Researcher: The target is a MarR family transcriptional regulator from Actinomycetes: MTTPRPNLGLLISLANVRTFSAATTALSEHGMTPRGYSVLELLQSGPRSQRDLAHLLQLDPSRIVALVDQLENADLVERRPHPDDRRIRQVETTPAGEAAYTVAREATESTLDAALHALSPRERETLAGLLERIVRPVEQA

The starting nanobody, numbered sequentially: QVQLVESGGGLVQAGGSLRLSCAASGSISRVLKMGWYRQAPGKQRELVAAIVLGRKIYYADSVKGRFTLSRDNAKNTVYLQMNSLKPEDTAVYYCNVAKLRKYWGQGTQVTVSS

Folding the sequences together gives this model.
Amino acid sequence: MTTPRPNLGLLISLANVRTFSAATTALSEHGMTPRGYSVLELLQSGPRSQRDLAHLLQLDPSRIVALVDQLENADLVERRPHPDDRRIRQVETTPAGEAAYTVAREATESTLDAALHALSPRERETLAGLLERIVRPVEQA
Amino acid sequence: QVQLVESGGGLVQAGGSLRLSCAASGSISRVLKMGWYRQAPGKQRELVAAIVLGRKIYYADSVKGRFTLSRDNAKNTVYLQMNSLKPEDTAVYYCNVAKLRKYWGQGTQVTVSS
């Protein structure tokens, strides 16, 4: 009981490295990148501007443009004028993009099961609840 | 670069069938999307059928149940089996592969006579 306090920052970082590596590998088998998947996930709550996407993903403008271009070239997203201001371009998913999101989500969850094998299903539920309290739901990546 | 060569188009009577093939010069594994688009005269190019992330197959509502998309990764080839063809299916059909950027074939004409 009188153990040293765990270095949670380091543990979270190491857990992220392991889970991110697994997710990257799983997504690459489908030609998807983690950032591409994150864009699709962020769009699940509705259309977003490229500026909003850049802020949420902490990417500079040229990187977000290139990322959205790649997804649009695959017909997974499309750019539309904002209904209230035509100067604002919003990004939204297409039906093919919804299918892509489903595949990518299943692939990452499958590899997370393997990466988290040391945790019981109950422990994973507890971990998820704890992590959700740390992060805002809309800022998932 | 990926070069795409379509074949299998032609003239067919309504109710008939055609099988389109698209041979790729490079690997079609690990791509975001691969499949077929079509463009009728005076209309915008539309997605017909695609394999998304190598797993989910999407069909446009107008062709669902009549068209079947498949692939042979060993031959780097994508197929579109088109059954119960209608005059509305008349168009140039283009093979498409999307990776970092998109690649297009030259197109193959499908004409369905009534």

Modeller: All structures and binding outcomes here are a model's predictions, computed rather than measured.

Researcher: What do L32V and K99R do? In CDR1, Leu32 rests against the target's Gly31, Met32, Gln70 and Ala74; in CDR3, Lys99 hydrogen-bonds to the backbone of that Gln70.

Modeller: The design comes out far behind in the prediction, with no reliable pose. Valine may be too short, but either substitution could be responsible.

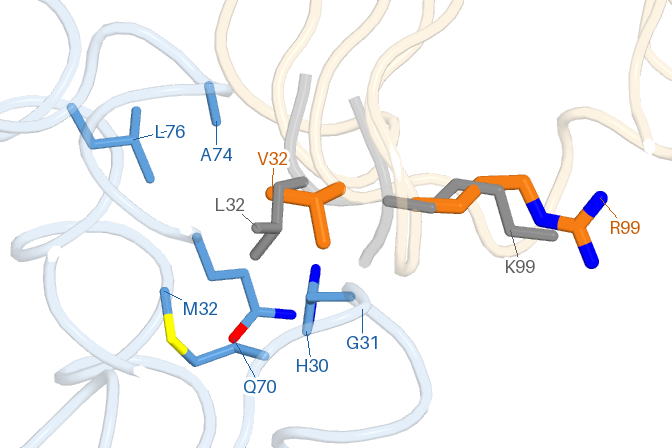
L32V and K99R overlaid on the earlier pose near target Met32 and Gln70, with old side chains gray, new ones orange and target residues blue. Dashes in these pictures mark polar contacts in a single prediction; only those that persist from model to model count as bonds in the text.

Researcher: And L32M with L53G? Leu53, in CDR2, hydrogen-bonds to the target's His30 backbone and lies against His30, Met32, Ala100, Val103 and Ala104.

Modeller: The modelled interface deteriorates sharply, leaving the placement uncertain. Glycine probably empties a hydrophobic patch, though methionine may contribute.

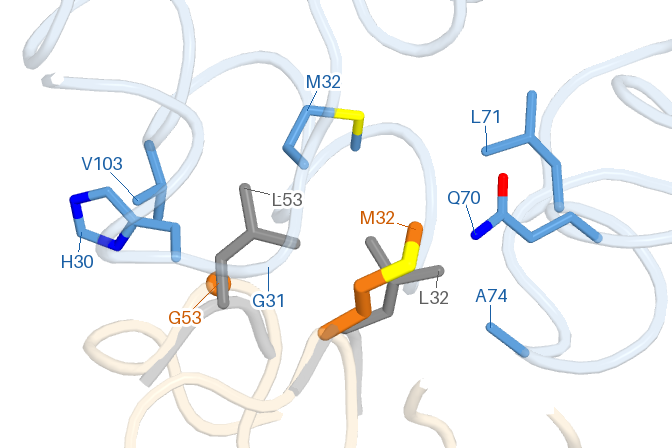
L32M and L53G overlaid on the earlier pose near target His30, Met32 and Val103.

Researcher: What about G54D, at a CDR2 glycine without lasting target contact?

Modeller: It is predicted to impair binding severely, and no dependable pose emerges. Aspartate might strain the loop or repel the target's Glu29 in this arrangement.

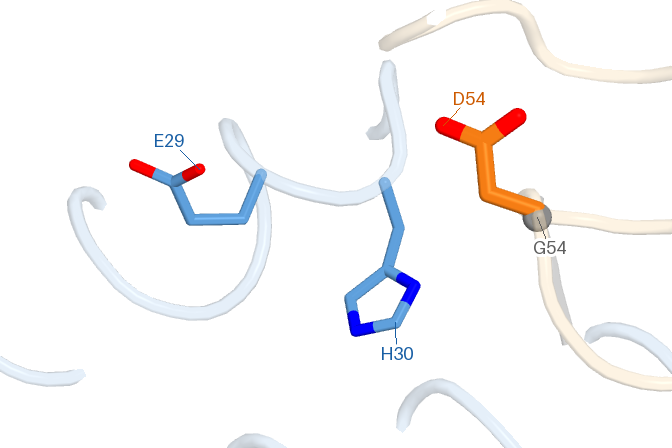
G54D near target Glu29 and His30.

Researcher: In CDR3, Leu100 only grazes the target's Gln70. How does L100N fare?

Modeller: It comes out ahead in the prediction and becomes the baseline. Asparagine also just brushes Gln70, so contacts don't explain the gain; a polar residue may suit this peripheral spot.

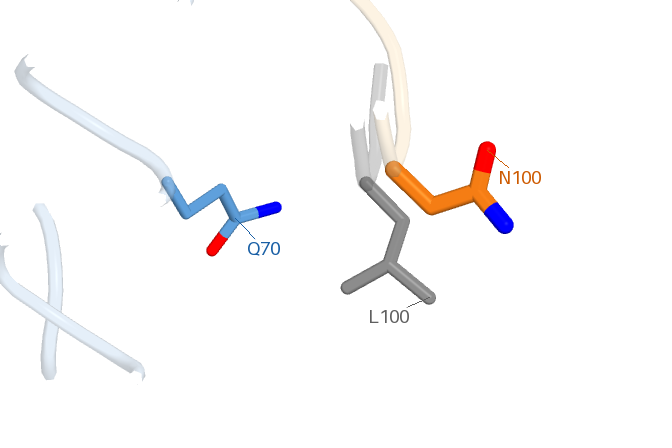
L100N near target Gln70.

Researcher: And G54D on this baseline, where Gly54 still has no stable contact?

Modeller: The predicted effect is strongly negative, again without a trustworthy pose. L100N evidently doesn't make aspartate acceptable.

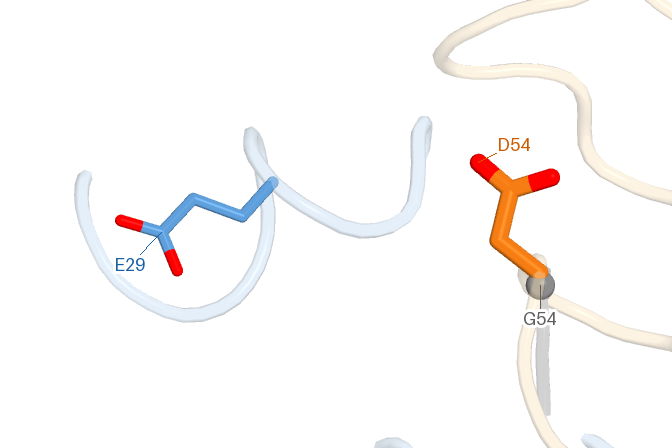
G54D near target Glu29.

Researcher: What of V52F with R55L, in CDR2? Val52 meets the target's Ala99 and Ala100, while Arg55 touches its His30 and Val103 and forms a salt bridge with Glu106.

Modeller: The design falls far behind in the prediction and has no convincing pose. Leucine cannot form the salt bridge, a plausible cause, but the substitutions aren't separated.

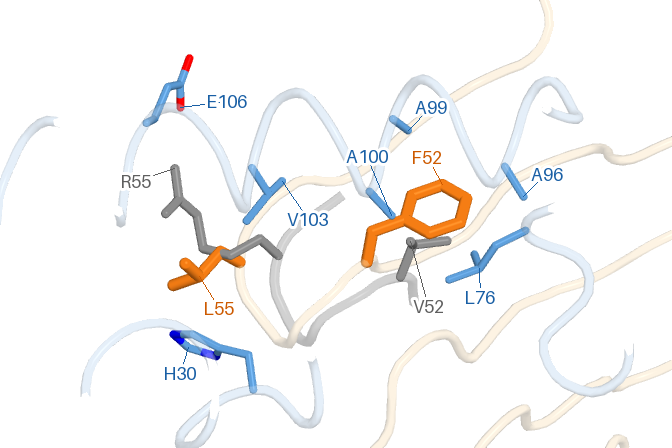
V52F and R55L near target Ala99, Ala100 and Glu106.

Researcher: Does L53I matter? Leu53 still covers the target patch around His30, Met32 and Val103.

Modeller: It is predicted to impair binding greatly, leaving no reliable placement. Isoleucine is similarly hydrophobic but branches next to the backbone, so shape probably matters here.

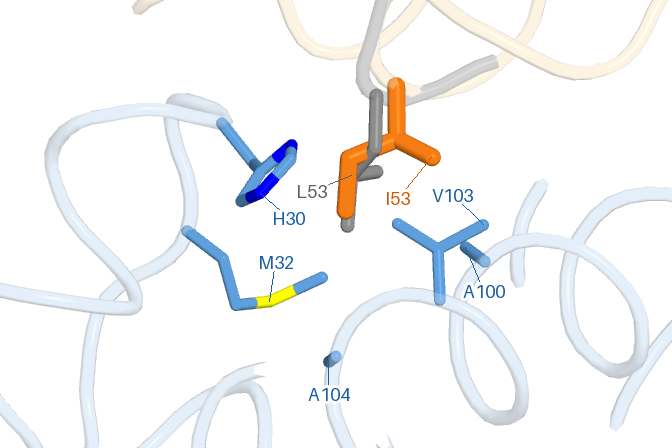
L53I near target His30, Met32 and Val103.

Researcher: How about V52I with K102G? Val52 sits on the target's Ala99 and Ala100, and Lys102, in CDR3, on its Asn73.

Modeller: The modelled interface improves, and both carry forward. Ile52 keeps those alanine contacts, Gly102 has no persistent partner, and the binder's Lys33 leaves target Asp75. Isoleucine may fill the space better, or glycine relax CDR3; the contacts don't settle it.

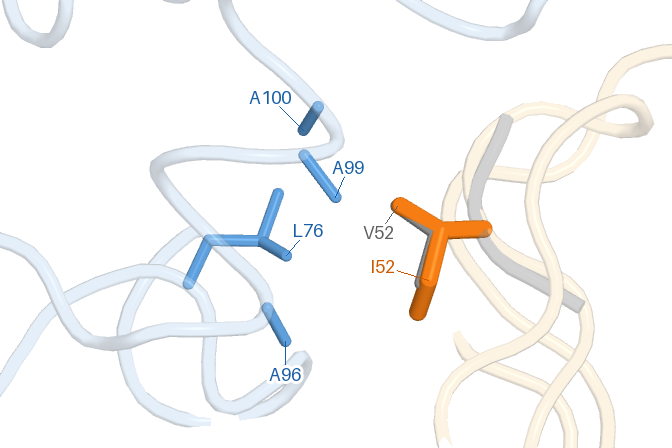
V52I near target Ala99 and Ala100.

Researcher: And L32I with M34V, in CDR1? Leu32 touches the target's Gly31, Met32 and Ala74; Met34 makes no regular contact.

Modeller: The predicted effect is positive, giving a new baseline with a shifted pose. Ile32 forms a backbone-to-backbone hydrogen bond with target His30 and meets Gly31, Met32 and Leu76, while Val34 stays off the target. The binder's Lys33 trades packing on target Ala74 for a hydrogen bond to its backbone, and joins framework Leu47 against target Ala96. Binder Arg30 and Leu53 stop packing on target Glu29 and Ala100, respectively. The new seating probably helps, but neither substitution alone can be credited.

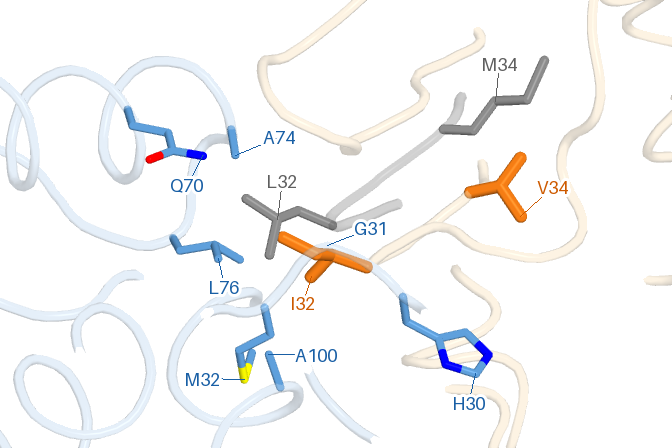
L32I and M34V near target His30, Met32 and Leu76.

Researcher: What happens with K56I and G102S? Lys56, in CDR2, touches the target's Val103 and forms a salt bridge with Glu106; Gly102 now hydrogen-bonds to its Asn73 backbone.

Modeller: The modelled interface deteriorates badly, with no credible pose. Losing the charge pair could explain it, as could serine restricting CDR3.

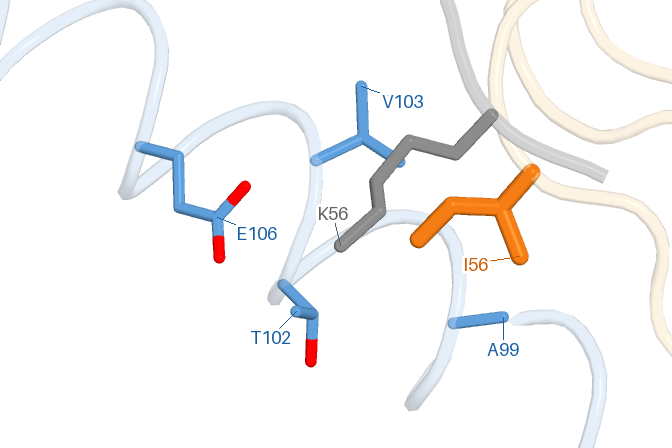
K56I near target Val103 and Glu106.

Researcher: And G54L with A98G? Gly54 skims the target's His30, and Ala98, in CDR3, rests on its Ala74.

Modeller: The pair comes out far behind in the prediction, its placement unresolved. Glycine removes the methyl group that meets Ala74, and leucine may fit poorly beside His30; either could be the cause.

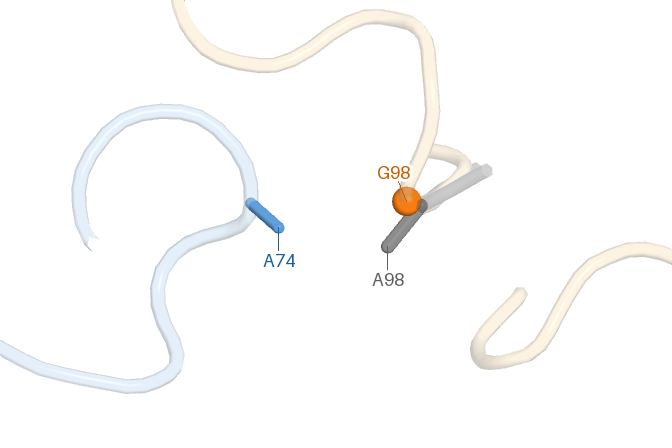
A98G overlaid on the earlier pose near target Ala74.

Researcher: What about L53F? Leu53 currently bonds to the target's His30 backbone and touches His30, Val103 and Ala104.

Modeller: Predicted binding is essentially unchanged, so leucine stays. The ring adds target Leu27, Met32 and Ala100 but loses the hydrogen bond, and these changes may cancel.

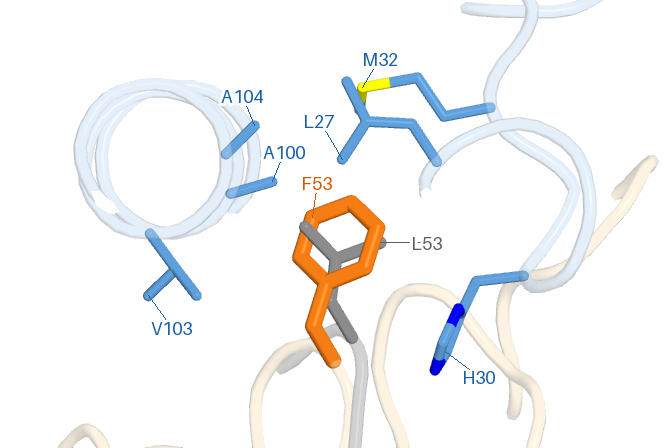
L53F near target Leu27, His30 and Met32.

Researcher: How do I52F and G54D fare together? Ile52 lies on the target's Ala99, Ala100 and Val103, and Gly54 hardly reaches its His30.

Modeller: They are predicted to improve binding and enter the baseline. Phe52 extends the contact to target Ala96, while Asp54 hydrogen-bonds to His30 and nestles against it. Small alanines plausibly leave room for a ring. Both residues appeared in designs that fell behind, so the shifted pose or their pairing may be what accommodates them.

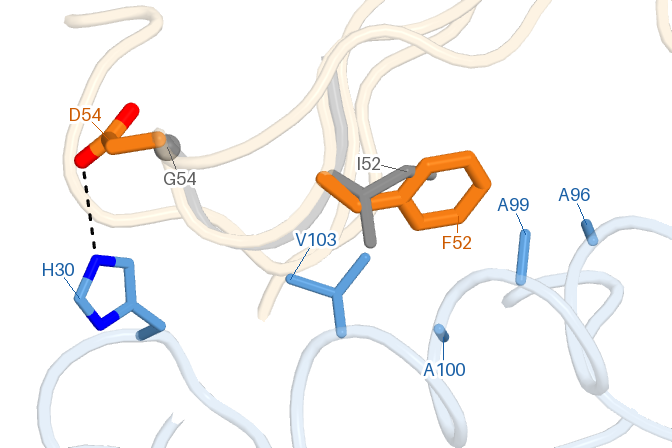
I52F and G54D near target His30, Ala96 and Ala100.

Researcher: And I32Y with F52G? Ile32 bonds to the target's His30 backbone and touches Gly31, Met32 and Leu76; Phe52 spans its Ala96, Ala99, Ala100 and Val103.

Modeller: The predicted effect is heavily negative, with no dependable pose. Glycine gives up the ring's hydrophobic cover, and tyrosine may crowd its site.

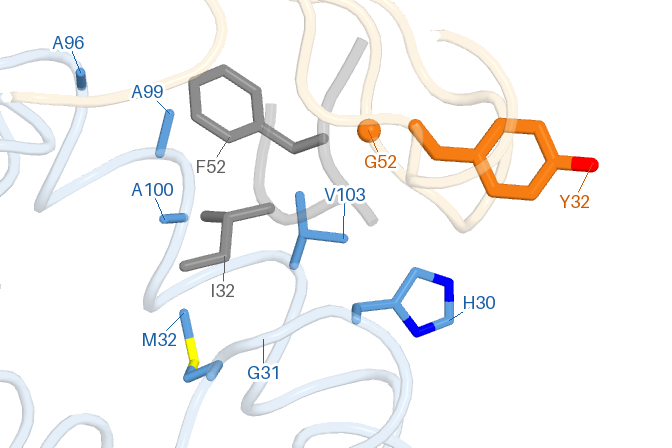
I32Y and F52G overlaid on the earlier pose near target Met32 and Ala100.

Researcher: What of R55N with R101M? Arg55 lies along the target's Val103 and Ala107, and Arg101, in CDR3, brushes its Asn73 and Ala74.

Modeller: The modelled interface deteriorates steeply, and the placement is unclear. Asparagine probably lacks arginine's reach, though losing either positive charge might matter.

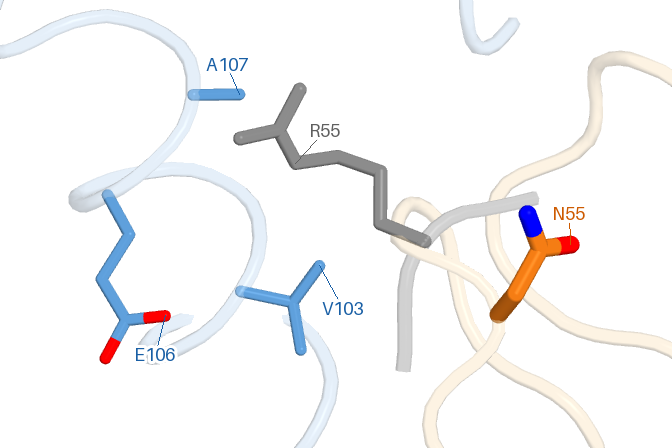
R55N near target Val103, Glu106 and Ala107.

Researcher: Which design is best overall?

Modeller: The one carrying L32I, M34V, V52F, G54D, L100N and K102G. It comes out far ahead of the start in the prediction, with a confidently modelled interface: QVQLVESGGGLVQAGGSLRLSCAASGSISRVIKVGWYRQAPGKQRELVAAIFLDRKIYYADSVKGRFTLSRDNAKNTVYLQMNSLKPEDTAVYYCNVAKNRGYWGQGTQVTVSS

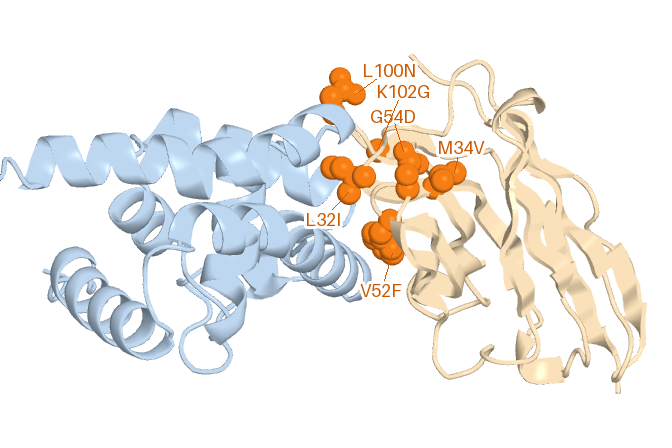
The final complex, with the target pale blue, the binder pale orange and side chains differing from the start as orange spheres.

Researcher: What does this target want from a binder?

Modeller: The predictions favor hydrophobic cover on its alanine-rich helix, from the binder's Phe52 and Leu53, with phenylalanine tolerated at 53. They favor Ile32 against target Met32 and Leu76, and small Ala98 against target Ala74.

Polar contacts surround that core. The target's His30 hydrogen-bonds with binder Ile32, Leu53 and Asp54, the aspartate being favored only in the shifted pose alongside Phe52. Binder Lys33, Gly102 and framework Tyr37 hydrogen-bond to target Ala74, Asn73 and Asp75, respectively. Long, positive side chains suit the edges: binder Arg30 and Lys56 pair with target Glu29 and Glu106, and Arg55 lies along target Val103.

The clearest thing to avoid is isoleucine at binder position 53. Glycine at 52, 53 or 98, tyrosine at 32, and neutral residues at 55 or 56 also look unfavorable, though that evidence comes only from paired substitutions.